Side-chain replacements in a minibinder against YdaF

The target was the bacterial ribosomal N-acetyltransferase YdaF: MPVPVLETPQLCLYPLVPEDAPAVQALFPQWGIVRFLSDVVPWPYPADGAQRFICDVVQPDVAAGRGWYWSIRHKRQPADLIGVISLHDREDENRGFWIAPPWQRQGLATQACACVTAFWFEVLQKPRLRVYKAIDNVASVKISEHSGMRQIGMTDKRYVSGVLPTQVWEITREEWMQLH

The starting binder was a 65-residue miniprotein: MLTEEDKKEIEELIKKLEEEAEGYPKELKLAKIMLADVGDLETAKELYEATKEYIKEYKKKKEKN

Folding the sequences together gives this model.
Amino acid sequence: MPVPVLETPQLCLYPLVPEDAPAVQALFPQWGIVRFLSDVVPWPYPADGAQRFICDVVQPDVAAGRGWYWSIRHKRQPADLIGVISLHDREDENRGFWIAPPWQRQGLATQACACVTAFWFEVLQKPRLRVYKAIDNVASVKISEHSGMRQIGMTDKRYVSGVLPTQVWEITREEWMQLH
Amino acid sequence: MLTEEDKKEIEELIKKLEEEAEGYPKELKLAKIMLADVGDLETAKELYEATKEYIKEYKKKKEKN
């Protein structure tokens, strides 16, 4: 199934494509974005890091039906990528996102997460969604709390910034359908 | 930083959305969550207007199938 265009009140989510690599390369290598991302992100970020990510990770995942990736764009400036949000068909860590700092704390991450979570449960009909959130990533934790997810555990996870105590959050399709 | 007057205006915007989202409780729940996270009144007003327009368009699509 191809990755569809999605819409929220303020955002357009377009399939992430190789032409987005320059915009990702310009924005992503900032400590405020990467410090709570998985240590699979190379740091310092290579000069071709965004190109390699899109071509070597995103495209194969999409082709295999294992992942869905979107550029996040504000409707006021739809030509400008301001972040990325993704879904992953695997046991854990099913959703990830980042938004460029000038666009943070405006409710945009919440809109994007709600949108792709609806896609995950309603279109893809997946049974559950799990996310890992470092305790110190307060903004990301609030999104999980507000979306009706349950904290099901704690673990240590390796991030770009080091090993951090991490909450595991989950919502099932049944729980999501009852809330929505 | 939100003043007490700003917070009262945001509460009024939420009340207006409750009237417009009648019959669409998930859109209203999302709007309330988003409005609780904004850091200034102008951002809240922009989010309110965008949400109102989004709900209006969604209603039109649902009526046309």
């Amino acid at each position: 199934m191809p990755v569809p265009v999605l819409e929220t009140p303020q955002l357009c989510l377009y399939p992430l494509v190789p032409e987005d690599a320059p915009a990702v390369q310009a924005l992503f290598p900032q400590w405020g974005i990467v410090r709570f991302l998985s240590d699979v992100v190379p740091w310092p970020y290579p000069a071709d890091g965004a190109q390699r990510f899109i071509c070597d990770v995103v495209q194969p995942d999409v082709a295999a039906g294992r992942g869905w990736y979107w550029s996040i764009r504000h409707k006021r400036q739809p030509a400008d990528l301001i972040g990325v949000i993704s879904l992953h068909d695997r046991e854990d860590e099913n959703r990830g996102f980042w938004i460029a700092p000038p666009w943070q704390r405006q409710g945009l991450a919440t809109q994007a997460c709600a949108c792709v979570t609806a896609f995950w449960f309603e279109v893809l009909q997946k049974p559950r969604l799990r996310v890992y959130k470092a305790i110190d990533n307060v903004a990301s934790v609030k999104i999980s709390e507000h979306s009706g997810m349950r904290q099901i555990g704690m673990t240590d996870k390796r991030y770009v910034s080091g090993v951090l105590p991490t909450q595991v959050w989950e919502i099932t399709r049944e729980e999501w359908m009852q809330l929505h | 930083m939100l003043t007490e007057e700003d917070k009262k205006e945001i509460e009024e915007l939420i009340k207006k959305l409750e009237e417009e989202a009648e019959g669409y409780p998930k859109e209203l729940k999302l709007a309330k969550i988003m409005l609780a996270d904004v850091g200034d009144l102008e951002t809240a007003k922009e989010l309110y207007e965008a949400t109102k327009e989004y709900i209006k368009e969604y209603k039109k699509k649902k009526e046309k199938n």

The site on the target comprised loop residues Glu7 to Gln10, Lys75, Arg76, Arg105 to Gly107 and His180, together with helical residues Leu108 to Gln111, Ala114, Glu122, His146, Ser147, Trp176 and Leu179. All structures and effects on binding described here were computed, not measured. Each candidate was made from the best binder so far, called the parent sequence, and compared with it. At the outset, the binder could not be placed reliably on the target.

The first candidate changed alanine 50, in the binder's third helix, to leucine. With the binder's position uncertain, Ala50 had no assignable contacts. The replacement was expected to hurt binding and was dropped. The position remained uncertain, so no contact could explain the loss.

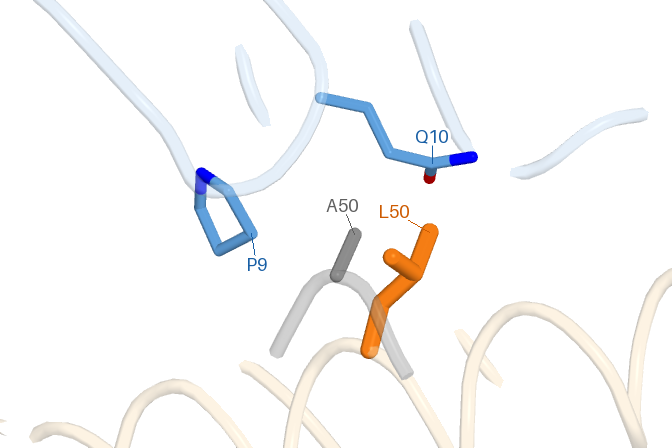
Alanine 50 to leucine near target Pro9 and Gln10, with the old side chain in gray, the new one in orange and target residues in blue. Throughout, dashed lines are the polar contacts of just the one model drawn; the text follows the consensus of the predictions, so the two can differ.

Tyrosine 54, in the same helix and likewise without known partners, was changed to histidine. Predicted binding stayed about the same, and the parent sequence was retained. The smaller, more polar ring left the binder's placement unresolved.

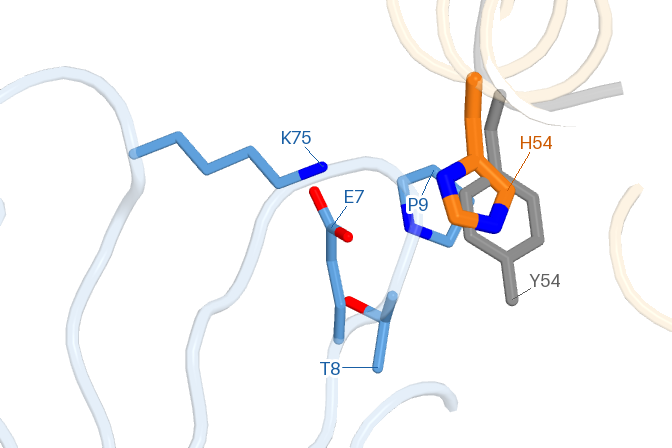
Tyrosine 54 to histidine, with target Glu7, Thr8, Pro9 and Lys75.

The next candidate combined methionine 34 to glutamine, in the second helix, with leucine 47 to serine, in the third. Neither original residue had established contacts. The pair was expected to hurt and was discarded. Both replacements traded hydrophobic side chains for polar ones, but without a dependable model of the complex the cause was unclear.

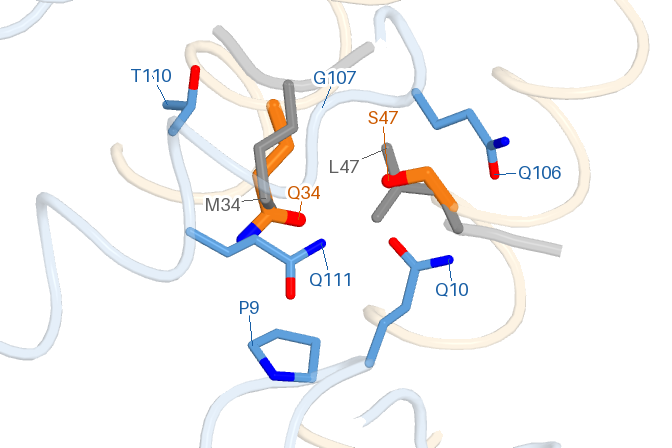
Methionine 34 to glutamine and leucine 47 to serine, with target Pro9, Gln10, Gln106, Gly107, Thr110 and Gln111.

Lysine 26, in the second helix, was then changed to arginine, and glycine 39, in the following loop, to aspartate. Their partners were also unknown. Together the replacements were expected to help, and both entered the parent sequence. The binder now took up a defined position, with salt bridges from Arg26 to target Glu122 and from Asp39 to target Arg105. Matching charges at separate points probably anchored it, although neither replacement was tested alone.

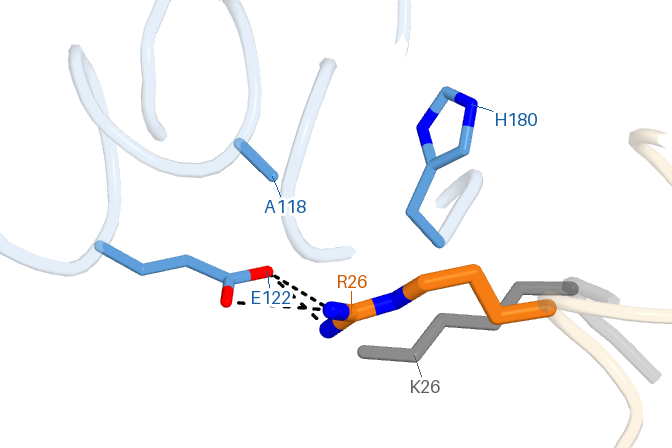
Lysine 26 to arginine, with target Ala118, Glu122 and His180.

Another candidate changed lysine 29 to arginine and isoleucine 33 to leucine, both in the second helix. Lys29 had hydrogen-bonded to the backbone of target Leu179, and Ile33 had rested against target His146. No appreciable effect on binding was expected, and neither was kept. Arg29 lay against target Leu179 and His180, while Leu33 still met His146, suggesting an even exchange between similar side chains.

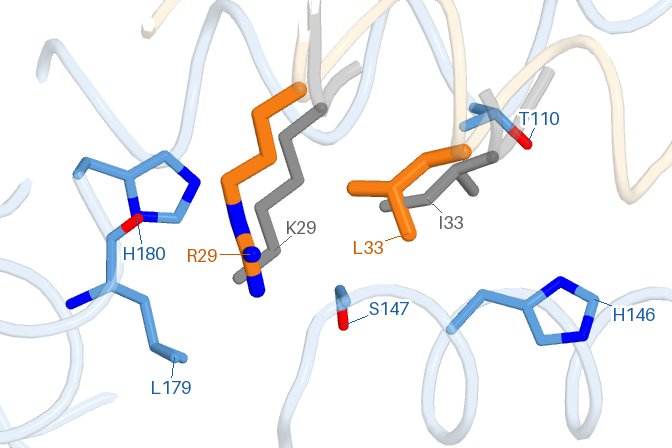
Lysine 29 to arginine and isoleucine 33 to leucine, with target Thr110, His146, Ser147, Leu179 and His180.

Methionine 34, which lay against target Thr110 and Gln111, was next changed to alanine. This was expected to help greatly, and it was carried forward. Ala34 touched target Gly107 and Thr110, and binder Leu30 shifted from target Ala114 to Thr110. Glycine has no side chain, so a lone methyl group opposite it probably let the binder's helix settle closer than methionine had allowed.

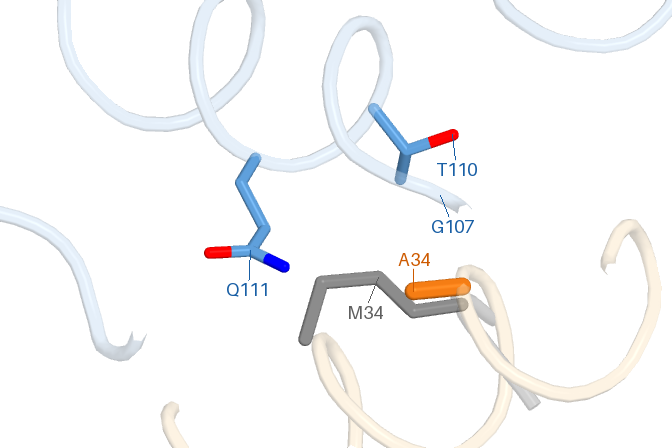
Methionine 34 to alanine, with target Gly107, Thr110 and Gln111.

Tyrosine 54 to histidine was tried again in this new setting. Tyr54 covered target Glu7, Thr8 and Pro9 and hydrogen-bonded to the Glu7 backbone. The replacement was expected to make little difference, so tyrosine stayed. His54 lost Glu7 but kept Thr8 and Pro9, which suggested that either ring sufficed and the hydrogen bond added little.

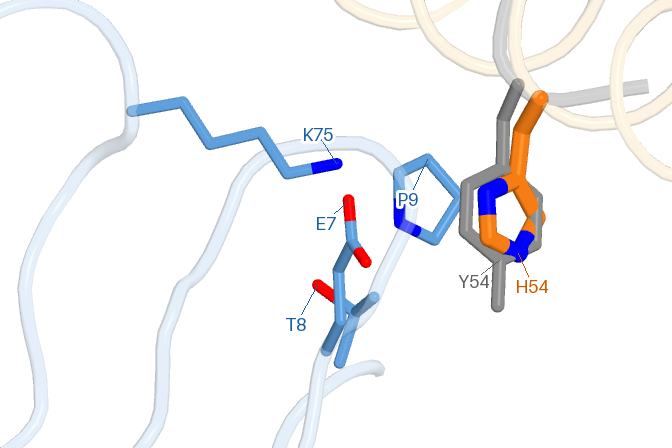
Tyrosine 54 to histidine in the later parent sequence, with target Glu7, Thr8, Pro9 and Lys75.

Alanine 36, at the end of the second helix, was changed to glutamate. The alanine had made no consistent contact with the target. The model indicated that glutamate would help, and it was adopted. Glu36 hydrogen-bonded to target His146, binder Asp37 gained backbone hydrogen bonds with target Gln106 and Gly107, and binder Glu57 no longer lay close to the similarly charged target Glu7. The longer side chain apparently reached a partner that alanine could not, and may have helped seat the adjoining loop.

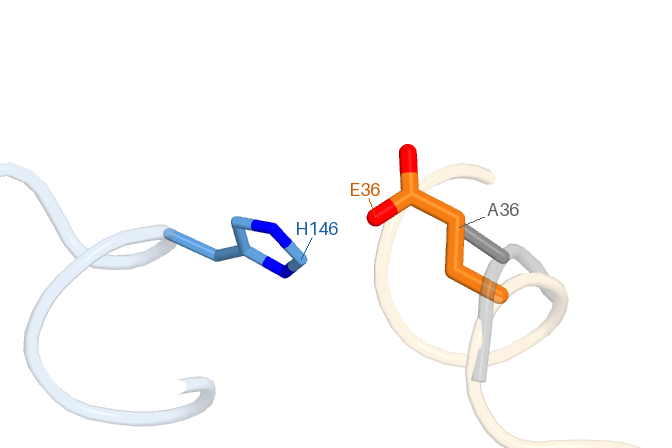
Alanine 36 to glutamate, with target His146.

In the third helix, threonine 43, which leaned on target Gln106, was changed to serine. This too was expected to help and joined the parent sequence. Ser43 kept the Gln106 contact, binder Asp39 gained packing and a backbone hydrogen bond with target Arg105, and binder Glu36 pressed against target His146. Removing one methyl group may have given the two loops room to approach.

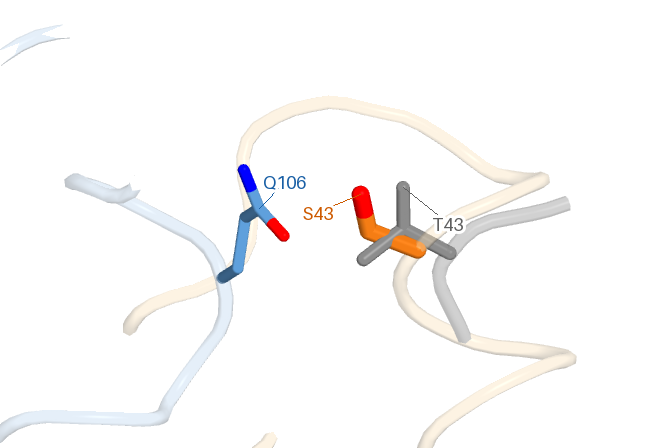
Threonine 43 to serine, with target Gln106.

Arginine 26 to lysine was then paired with glutamate 36 to proline. Arg26 had formed the salt bridge with target Glu122 and a hydrogen bond to the backbone of target His180, while Glu36 had rested on target His146. The combination was expected to hurt severely and was rejected. Lys26 found no lasting partner, and Pro36 only grazed His146. Binder Asp37 lost a salt bridge with target Arg105, though it gained a hydrogen bond to Thr110, and binder Leu30 slid from target Thr110 and Gln111 to Ala114. Lysine lacks arginine's broad hydrogen-bonding group, and proline can distort a helix, so either could have been responsible.

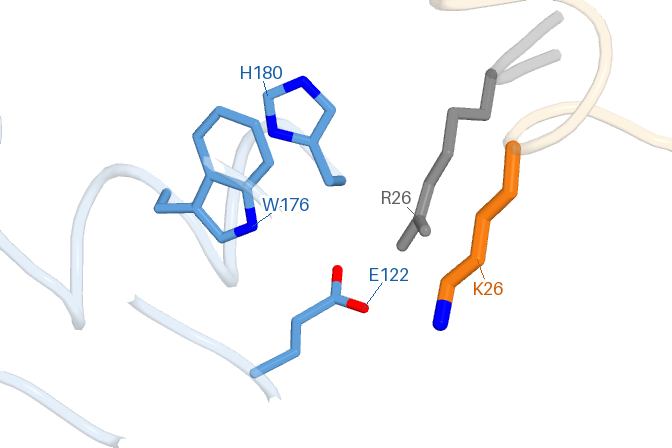
Arginine 26 to lysine, with target Glu122, Trp176 and His180.

The following candidate changed isoleucine 33 to leucine and leucine 47 to valine. Ile33 had touched target Thr110 and His146, and Leu47 had touched target Gln10. The pair was expected to help, and both were kept. Leu33 retained only His146, while Val47 brushed target Gln10, Gln106 and Gln111. Binder Leu30 and Ala34 left target Thr110, which instead hydrogen-bonded to binder Asp37. Binder Leu30 also reached target Pro9, and binder Lys29 met target His180. The gain probably came from this general reseating and could not be credited to either replacement alone.

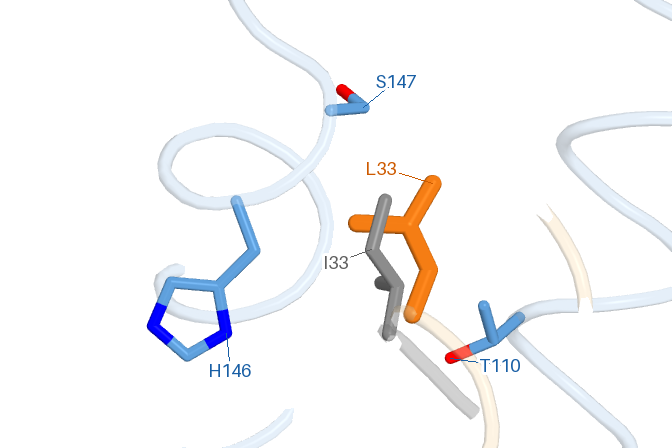
Isoleucine 33 to leucine, with target Thr110, His146 and Ser147.

Valine 47, only lightly touching those target glutamines, was changed to threonine. The replacement was expected to hurt, and valine remained. Thr47 did form a hydrogen bond to target Gln10. Since the two side chains are similar in shape, the new bond perhaps failed to repay the cost of drawing a hydroxyl group away from water.

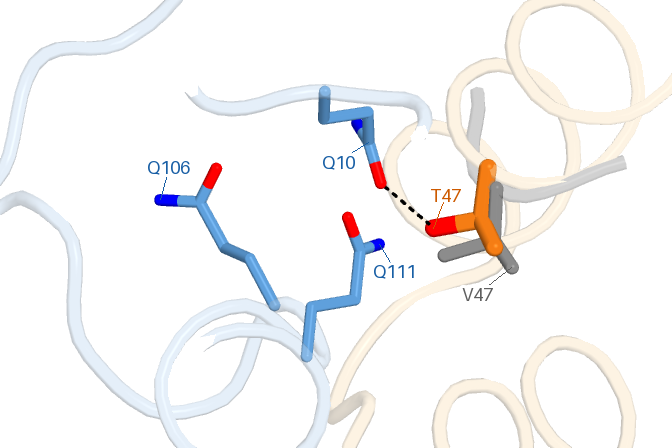
Valine 47 to threonine, with target Gln10, Gln106 and Gln111.

Lysine 29 to glutamate was tested together with threonine 51 to proline. Lys29 had lain against target His180, and Thr51, in the third helix, had skimmed target Pro9. These replacements were expected to hurt badly and were set aside. Glu29 held no stable contact, Pro51 still skimmed Pro9, and binder Asp37 lost its hydrogen bond to target Thr110. The charge reversal, a proline-induced kink or both might have been the cause.

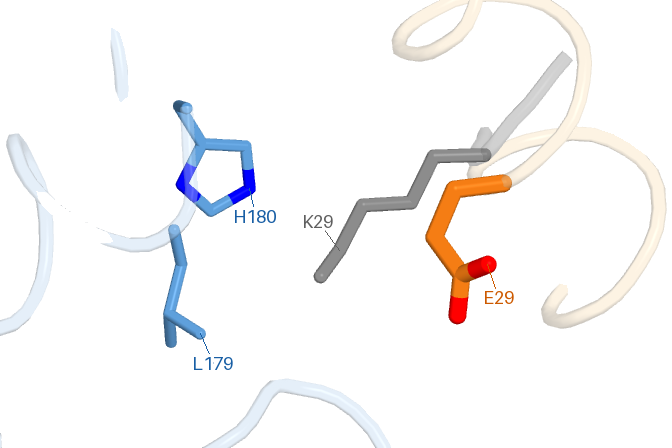
Lysine 29 to glutamate, with target Leu179 and His180.

Glutamate 46, a third-helix residue salt-bridged to target Arg76, was shortened to aspartate. The expected effect was negligible, and the parent sequence stood. Asp46 made only glancing contact with target Gln10 and Arg76, implying that the salt bridge had contributed little.

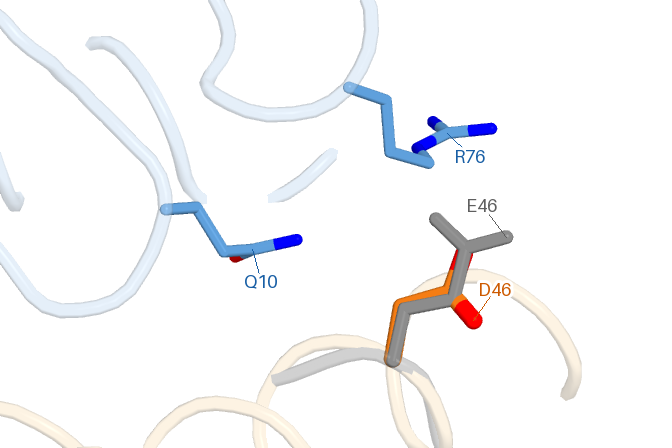
Glutamate 46 to aspartate, with target Gln10 and Arg76.

Alanine 34 to histidine was combined with serine 43 to leucine. Ala34 had sat against target Gly107, and Ser43 against target Gln106. A large loss of binding was expected, and the candidate was abandoned. The binder could no longer be placed reliably. Both positions had earlier favored smaller residues, so crowding was a likely cause, though the two effects were not separated.

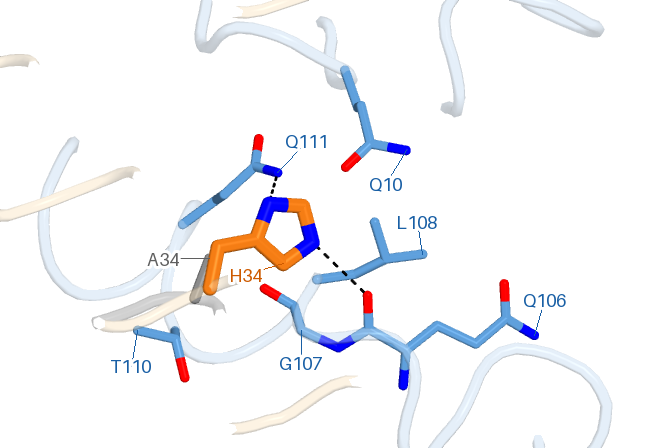
Alanine 34 to histidine, with target Gln10, Gln106, Gly107, Leu108, Thr110 and Gln111.

The best design therefore carried Arg26, Leu33, Ala34, Glu36, Asp39, Ser43 and Val47. It had a confidently modelled interface and was predicted to bind far better than the starting binder.

Its sequence was: MLTEEDKKEIEELIKKLEEEAEGYPRELKLAKLALEDVDDLESAKEVYEATKEYIKEYKKKKEKN

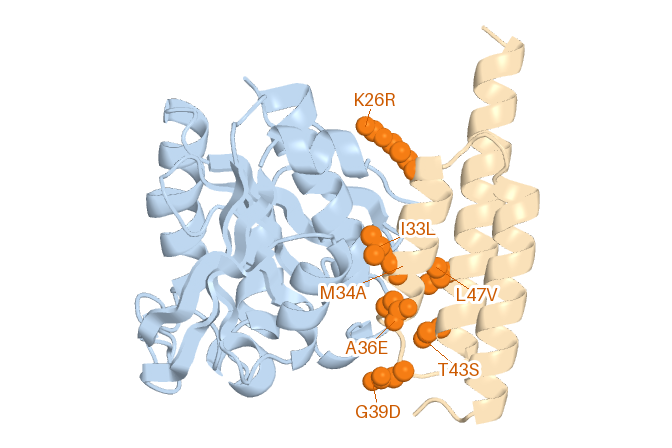
The final complex, with the target in pale blue, the binder in pale orange and the side chains differing from the start as orange spheres.

Overall, the predictions favored a close fit to the target's Arg105 to Gly107 loop, with small binder residues at 34 and 43 and aspartates at 37 and 39 supplying salt bridges and backbone hydrogen bonds. They also favored arginine at 26 facing target Glu122, glutamate at 36 and a branched hydrophobic residue at 33 against target His146, and a small nonpolar residue at 47. Binder Leu30, Ala50 and Tyr54 covered the region around target Pro9, with histidine tolerated at 54, as was aspartate at 46. Threonine at 47 was disfavored, as was leucine at 50 in the starting binder. On the weaker evidence of paired replacements, the predictions also argued against bulk at 34 and 43, lysine at 26, negative charge at 29 and proline in the contacting helices.